Client: The target is the antirestriction protein ArdA from Lactobacillales.

Target sequence: MDNTIQVYVTNLSRFEYDGLIIAAWFTLPVSLDELREKLQLETDESYEIEDWEAPFRLTDDGDILTLNRLALLIEENCHYDLFPYLDELIDLDVFESHEDGLKRLNHFEHFEEKPTDPDILEDTFELSDGTYFTI

Starting minibinder: SREERNRAIKEKAKPILEEAKAVLESGKVEKKDKKYVEEVIKEIEEILEEADNPLRILKVLRRLKKLMKESPAFKDVSKKAEKLYEEALASQ

Here is the predicted structure of the unmutated complex.
Amino acid sequence: MDNTIQVYVTNLSRFEYDGLIIAAWFTLPVSLDELREKLQLETDESYEIEDWEAPFRLTDDGDILTLNRLALLIEENCHYDLFPYLDELIDLDVFESHEDGLKRLNHFEHFEEKPTDPDILEDTFELSDGTYFTI
Amino acid sequence: SREERNRAIKEKAKPILEEAKAVLESGKVEKKDKKYVEEVIKEIEEILEEADNPLRILKVLRRLKKLMKESPAFKDVSKKAEKLYEEALASQ
Repeated sequence: MDNTIQVYVTNLSRFEYDGLIIAAWFTLPVSLDELREKLQLETDESYEIEDWEAPFRLTDDGDILTLNRLALLIEENCHYDLFPYLDELIDLDVFESHEDGLKRLNHFEHFEEKPTDPDILEDTFELSDGTYFTI
Repeated sequence: SREERNRAIKEKAKPILEEAKAVLESGKVEKKDKKYVEEVIKEIEEILEEADNPLRILKVLRRLKKLMKESPAFKDVSKKAEKLYEEALASQ
């Protein structure tokens, strides 16, 4: 599994005016200058993220700068097997955001069965797939 | 005309979206996937409602096509969306 965020981005304004599709895949992080150059994006023109690939689920596809920060955090060596649970853990208020989760995830443990140690169990959350997540 | 074809594609996308919503309500989507898929469908609906150009319509169809990646319950929805996506792309 590739642990990068990749985005397919279009110059939305150019399509609306000229019917010309200018689009590219970018591996994040990407500078706005590079994105603008590749997409021939003028200062007042809009881009749109049309598709993405990420090692976790995303519900918001609108902000390159935010996704760049997530991509940098992924590079800091997180528990990649826990990425599929980020949305659920945010919903449970364990993490405030994807960014918060990526900063803290490597301090956590995932168990297929309920821990028996009372000190561990005190900080354990049951996940929707019947597994357990310990702070 | 291209505008008429795009409007027709938008009208064909609406029943596919309604089918996706029906699948969500059917109980066939596993509990672990349901909240995420519900949020994706809500976003798709918002985009389609305000879609005023072919690129937005293509985005809707791409998102509908990808629903089966999140749950096998969307296999039929995704196949219909893929077929319409190819139709929409050819009309450009």

Consultant: All structures and outcomes here are computed predictions, and none comes from a binding measurement.

Client: The first step is Tyr36Ile, in the binder's second helix. What happens?

Consultant: Tyr36 rests against target Arg57, Leu58 and Thr59 and hydrogen-bonds to the Leu58 backbone. The mutation is a predicted loss against the reference, meaning the best design so far, here the starting one. The variant has no reliable placement on the target, probably because isoleucine lacks both the broad ring and the hydroxyl.

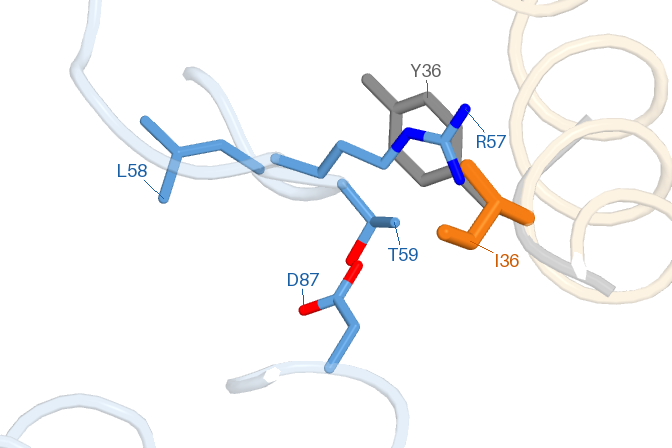
Tyr36Ile is overlaid on the reference pose, with the old side chain gray, the new one orange, and target Arg57, Leu58, Thr59 and Asp87 blue. These views use one predicted model apiece and draw its polar contacts as dashes; the text goes by what most predictions agree on, which may be fewer bonds.

Client: What about Asn53Arg, in the loop before the binder's third helix?

Consultant: Asn53 hydrogen-bonds to target Glu16. Arginine brings a predicted loss and leaves the binding pose uncertain. A positive charge beside a glutamate looks attractive, so the contacts offer no clear explanation.

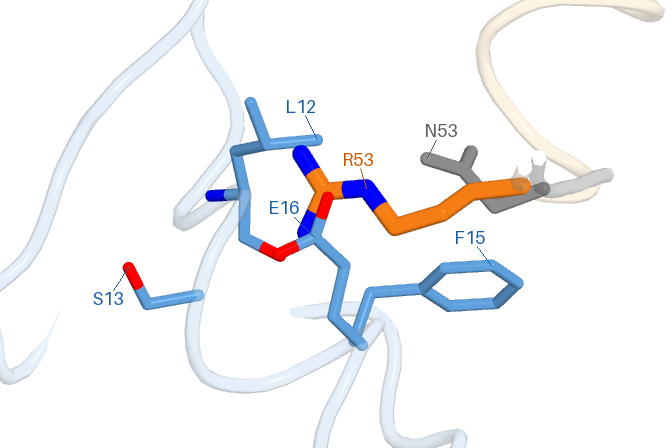
Asn53Arg is overlaid on the reference pose near target Leu12, Ser13, Phe15 and Glu16.

Client: And Asn53Tyr, replacing that same partner of target Glu16?

Consultant: The prediction is essentially unchanged, and the reference keeps asparagine. Tyrosine only grazes Glu16, while binder Glu70 adds packing against target Arg57 and binder Lys66 loses packing against target Asp51. Apparently the original hydrogen bond is dispensable, and size alone does not account for the arginine result.

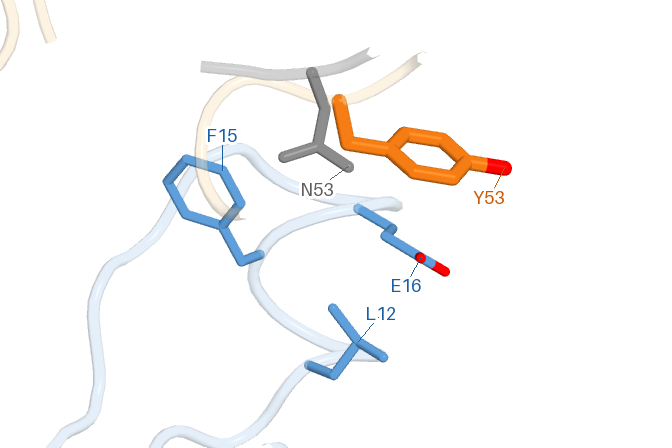
Asn53Tyr is shown with target Leu12, Phe15 and Glu16.

Client: How does Tyr36Arg fare?

Consultant: It replaces the ring lying across target Arg57 to Thr59, and the result is a predicted loss. No dependable pose emerges. As with isoleucine, the missing ring and hydroxyl may be responsible, and repulsion from Arg57 could add to the cost.

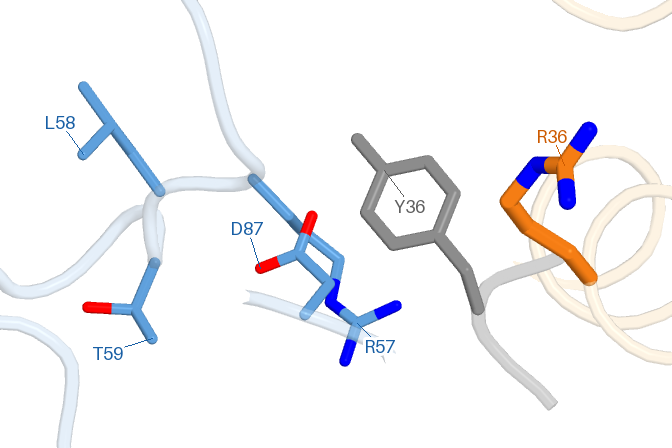
Tyr36Arg appears beside target Arg57, Leu58, Thr59 and Asp87.

Client: What does Asp33Gln do, one turn earlier in the second helix?

Consultant: Asp33 forms a salt bridge with target Arg57. This step gives a predicted loss, and the binder cannot be placed with confidence. Glutamine can hydrogen-bond but is neutral, which suggests that the charge matters.

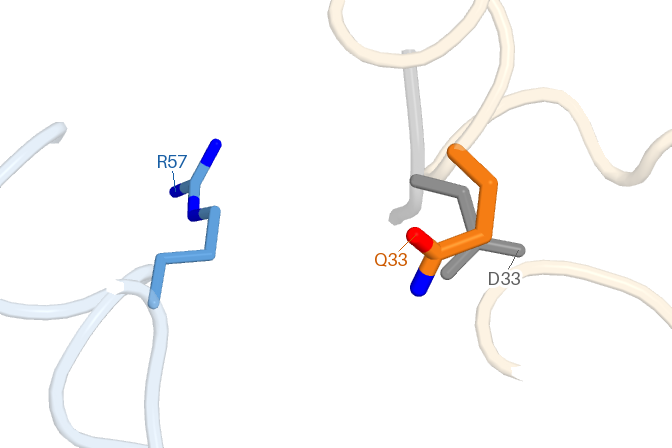
Asp33Gln is drawn with target Arg57.

Client: And Glu70Arg, in the third helix?

Consultant: Glu70 also pairs with target Arg57. Reversing its charge produces a predicted loss, with no trustworthy pose. The likely cause is that an attraction becomes a repulsion between two arginines.

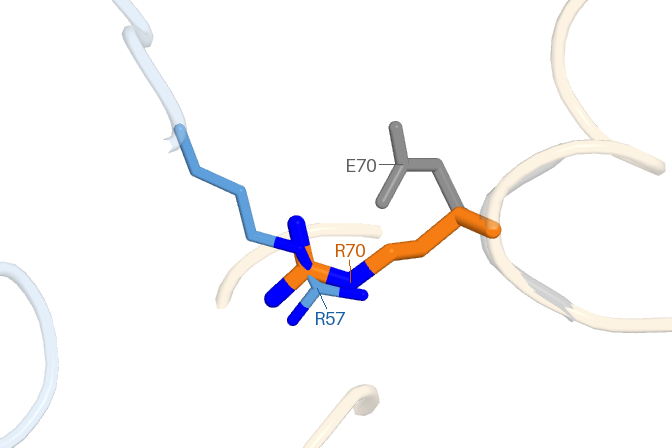
Glu70Arg is overlaid on the reference pose beside target Arg57.

Client: What if Glu70Ser replaces that salt bridge instead?

Consultant: That too is a predicted loss, again without a convincing pose. Serine introduces no repulsion, so simply removing the acid seems enough to hurt. Target Arg57 appears to need both binder Asp33 and Glu70.

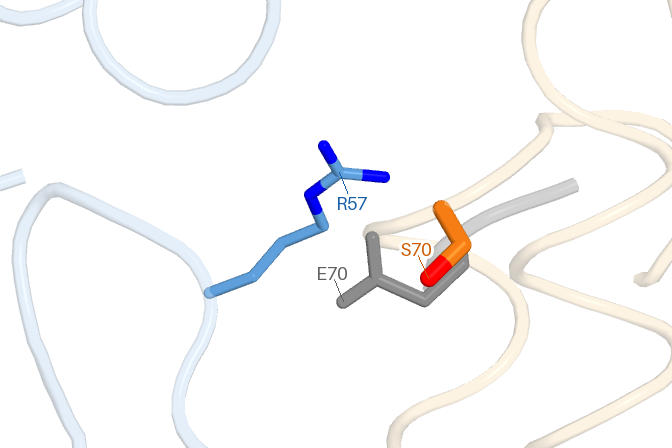
Glu70Ser is shown with target Arg57.

Client: Next is Glu43Lys, in the second helix.

Consultant: Glu43 sits near target Asp61, putting two negative charges together. Lysine yields a predicted gain, and this design becomes the reference. Lys43 only brushes target Thr59, while binder Arg62 gains packing against target Glu50. With no new salt bridge, the benefit probably comes from relieving repulsion at an acidic surface.

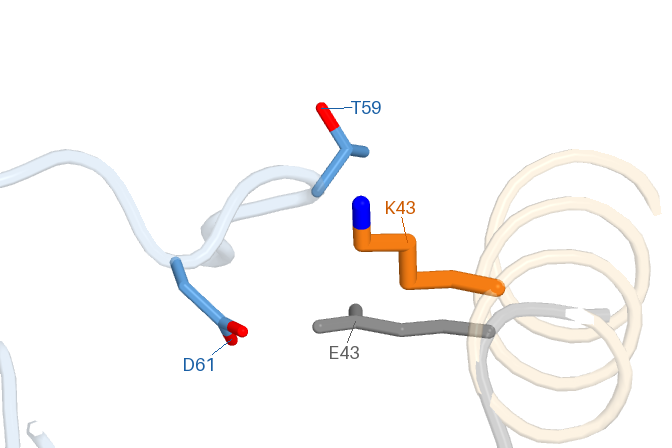
Glu43Lys appears with target Thr59 and Asp61.

Client: With Lys43 in place, what does Asp33His do?

Consultant: It replaces an acid paired with target Arg57, for a predicted loss. Histidine still hydrogen-bonds to Arg57, but binder Tyr36 stops packing against target Leu58. Together with the glutamine result, this suggests that a largely neutral partner cannot stand in for the carboxylate.

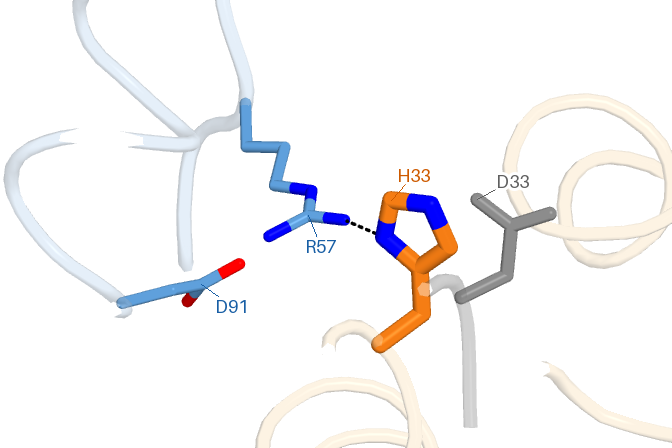
Asp33His is drawn near target Arg57 and Asp91.

Client: How does Tyr36Arg behave on this reference?

Consultant: Tyr36 still covers target Arg57 to Thr59 and bonds to the Leu58 backbone. This time the predicted loss is large, and the pose is again unreliable. The improvement at binder position 43 evidently does not make the tyrosine expendable.

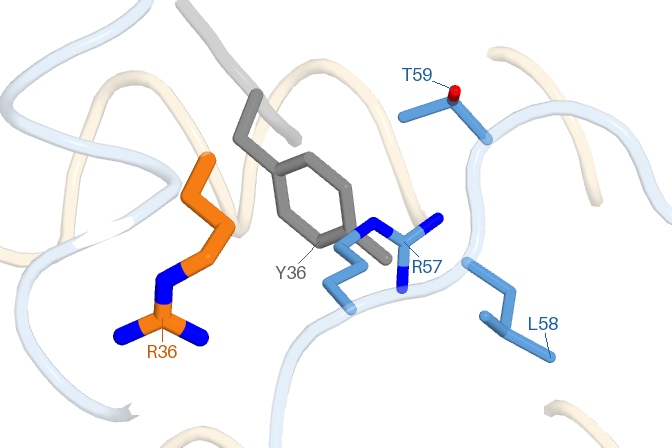
Tyr36Arg is shown against target Arg57, Leu58 and Thr59.

Client: What about Arg2Asn, in the binder's first helix?

Consultant: Arg2 makes only glancing contact with target Phe15, Glu16 and Gly19. Neither a gain nor a loss is predicted, so the reference stands. Asparagine finds no lasting partner, and there was probably little to lose.

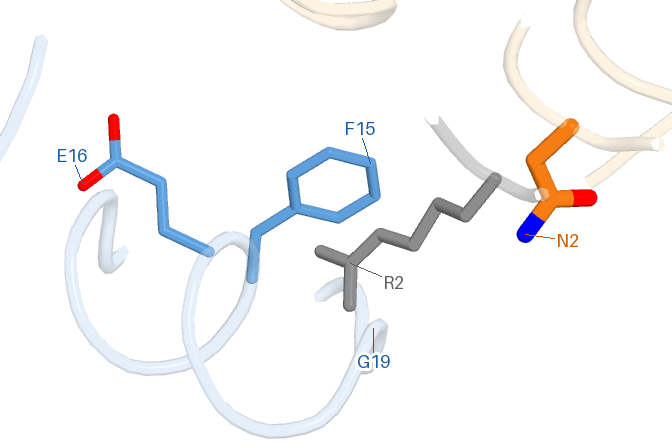
Arg2Asn appears with target Phe15, Glu16 and Gly19.

Client: And Lys35Asn, in the second helix?

Consultant: Lys35 has a salt bridge to target Asp91 in the starting design, but hardly reaches it in the current reference. The outcome is about level, and lysine stays. Asparagine makes no consistent target contact, which suggests that this pairing contributes little.

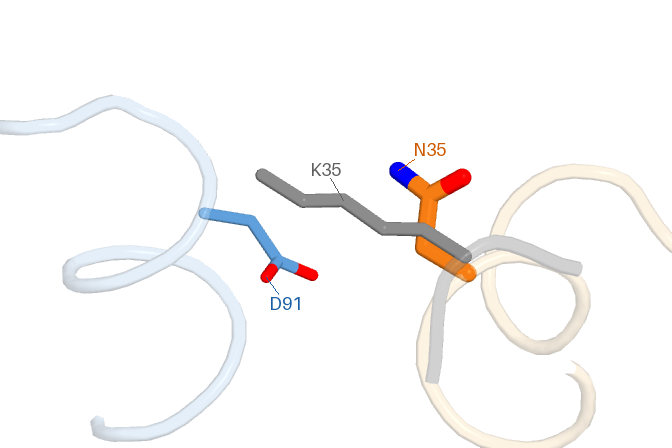
Lys35Asn is drawn with target Asp91.

Client: What happens with Lys59Asn, in the third helix?

Consultant: Lys59 forms salt bridges with target Glu48 and Asp61 and hydrogen-bonds to the backbone of target Ile49. It also lies against target Glu50, bonding to it through its own backbone. A predicted loss follows the mutation. Asparagine retains only the packing against Glu50, presumably lacking the reach and charge to link the acids.

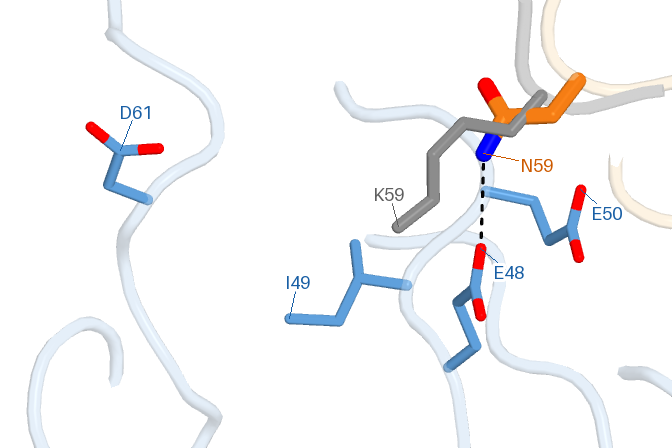
Lys59Asn is shown among target Glu48, Ile49, Glu50 and Asp61.

Client: How does Lys59Gln do in that same network of acids and backbone?

Consultant: It also registers a predicted loss. Glutamine merely skims target Glu50. Nearby contacts shift: binder Arg56 gains a salt bridge to Glu50, for example, while binder Leu55 loses its packing against target Leu12. Extra length without the positive charge seems insufficient.

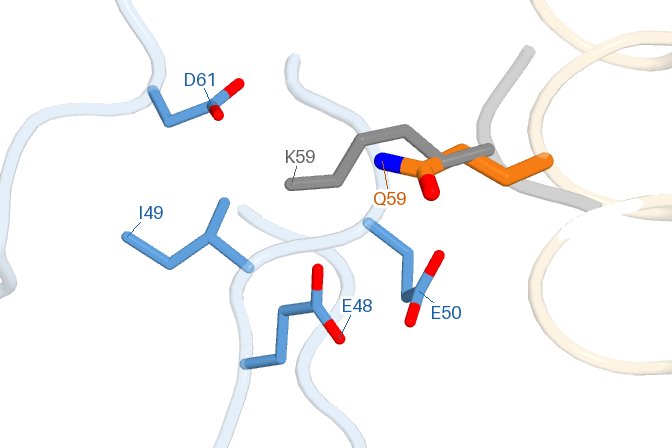
Lys59Gln appears among target Glu48, Ile49, Glu50 and Asp61.

Client: What does Arg2Leu change?

Consultant: It replaces the arginine at the fringe of target Phe15, Glu16 and Gly19. The prediction hardly moves, and the mutation is not kept. Leucine, like asparagine, holds no steady contact, so this position appears to matter little.

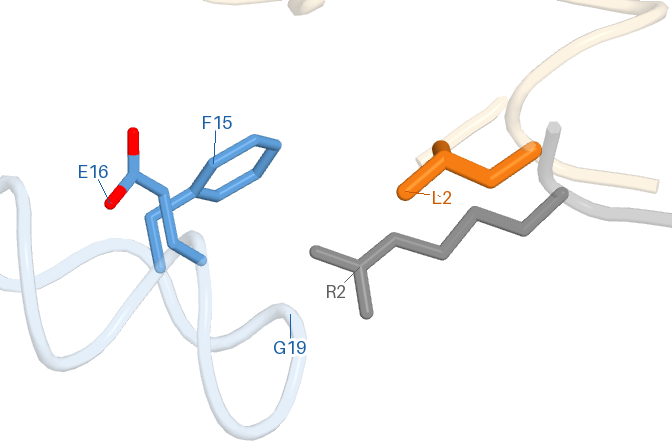
Arg2Leu is drawn near target Phe15, Glu16 and Gly19.

Client: How about Glu39Lys, in the second helix?

Consultant: Glu39 leans on target Thr59. The charge reversal is a predicted gain and joins Glu43Lys in the reference. Lys39 keeps the Thr59 contact and adds salt bridges to target Asp87 and Asp91, while binder Lys32 settles against target Ser128. Lysine likely suits the site because its hydrocarbon stem preserves packing while its tip complements the acids.

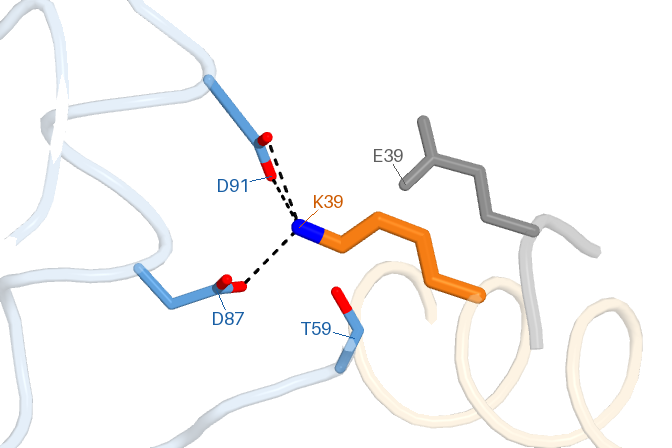
Glu39Lys is shown with target Thr59, Asp87 and Asp91.

Client: And Lys59Tyr?

Consultant: Lys59 still links target Glu48, Asp61 and the Ile49 backbone while resting on Glu50. Tyrosine comes out as a predicted loss. Its ring lies against target Glu50 and Trp52, but the salt bridges and the Ile49 bond disappear. Binder Arg62 also trades packing against target Tyr8 for a bond to the Glu50 backbone. Aromatic contact apparently cannot replace the charge here.

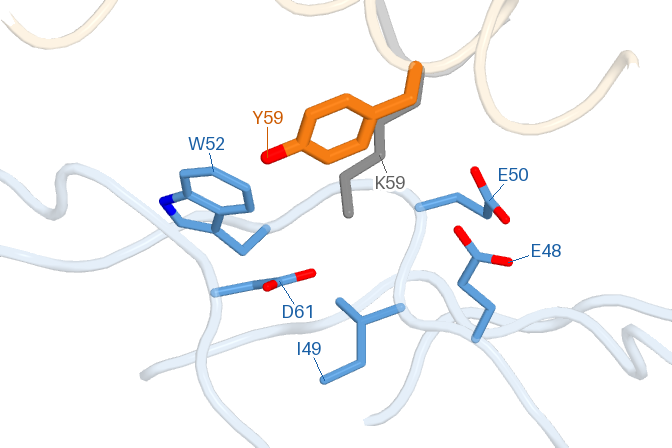
Lys59Tyr appears with target Glu48, Ile49, Glu50, Trp52 and Asp61.

Client: What comes of Ala13Val, in the first helix?

Consultant: Ala13 has no regular contact with the target. The step delivers a predicted gain and is carried forward. Valine makes no such contact either, though binder Lys43 now packs against target Thr59 and binder Leu55 loses its packing against target Glu50. These shifts do not clearly explain the result. Valine might improve the binder's internal packing, but that is conjecture.

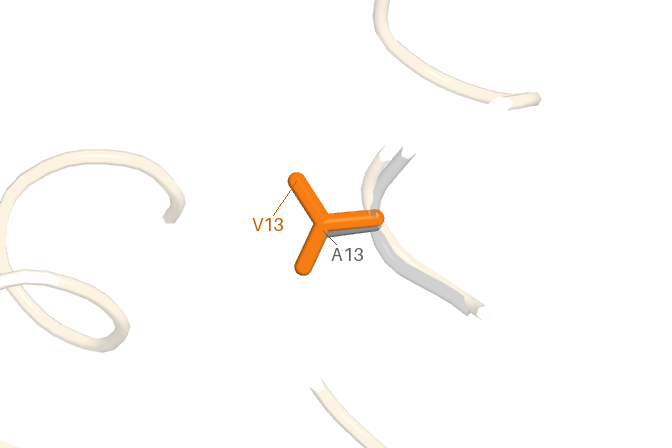
Ala13Val is shown with no target residue close enough to draw.

Client: Which design is best overall?

Consultant: The one carrying Ala13Val + Glu39Lys + Glu43Lys, which shows a large predicted gain over the start and a confidently modelled interface.

Final sequence: SREERNRAIKEKVKPILEEAKAVLESGKVEKKDKKYVEKVIKKIEEILEEADNPLRILKVLRRLKKLMKESPAFKDVSKKAEKLYEEALASQ

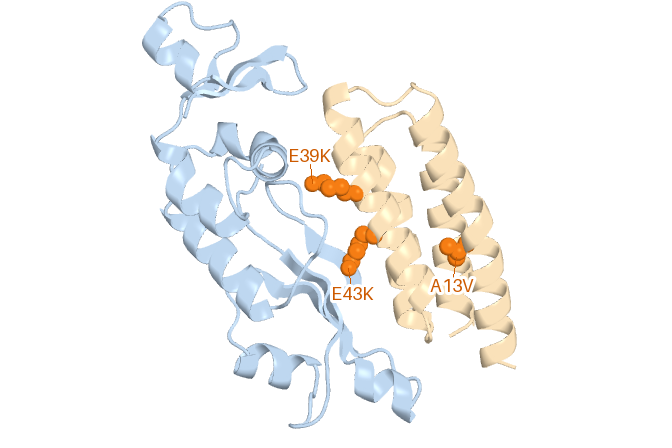
The final complex is shown with the target pale blue, the binder pale orange, and the side chains from Ala13Val + Glu39Lys + Glu43Lys as orange spheres.

Client: So what does this target want from a binder?

Consultant: The predictions favor long, positive side chains facing its acids. Binder Lys59 links target Glu48 and Asp61, and neither amides nor tyrosine replace it. Lysine is also preferred to glutamate at binder positions 39 and 43: in the final design, Lys39 pairs with target Asp87 and Asp91, and Lys43 with target Asp60.

Around target Arg57, the preference reverses. The predictions favor acids at binder positions 33 and 70, with Tyr36 supplying a ring for packing and a hydrogen bond to the target's Leu58 backbone.

Binder Arg56, Arg62, Arg63, Lys66 and Lys69 add modelled salt bridges, and Pro54 and Leu55 cover the hydrophobic patch at target Leu12 and Phe15, though no mutation tests them. Valine is favored over alanine at binder position 13, while positions 2 and 35 tolerate the changes tried.

On these predictions, avoid placing acids opposite the target's acids, removing the charge at binder positions 33, 59 or 70, giving up Tyr36, or putting arginine at position 53. Positive charge is expected to help only where the local surface suits it.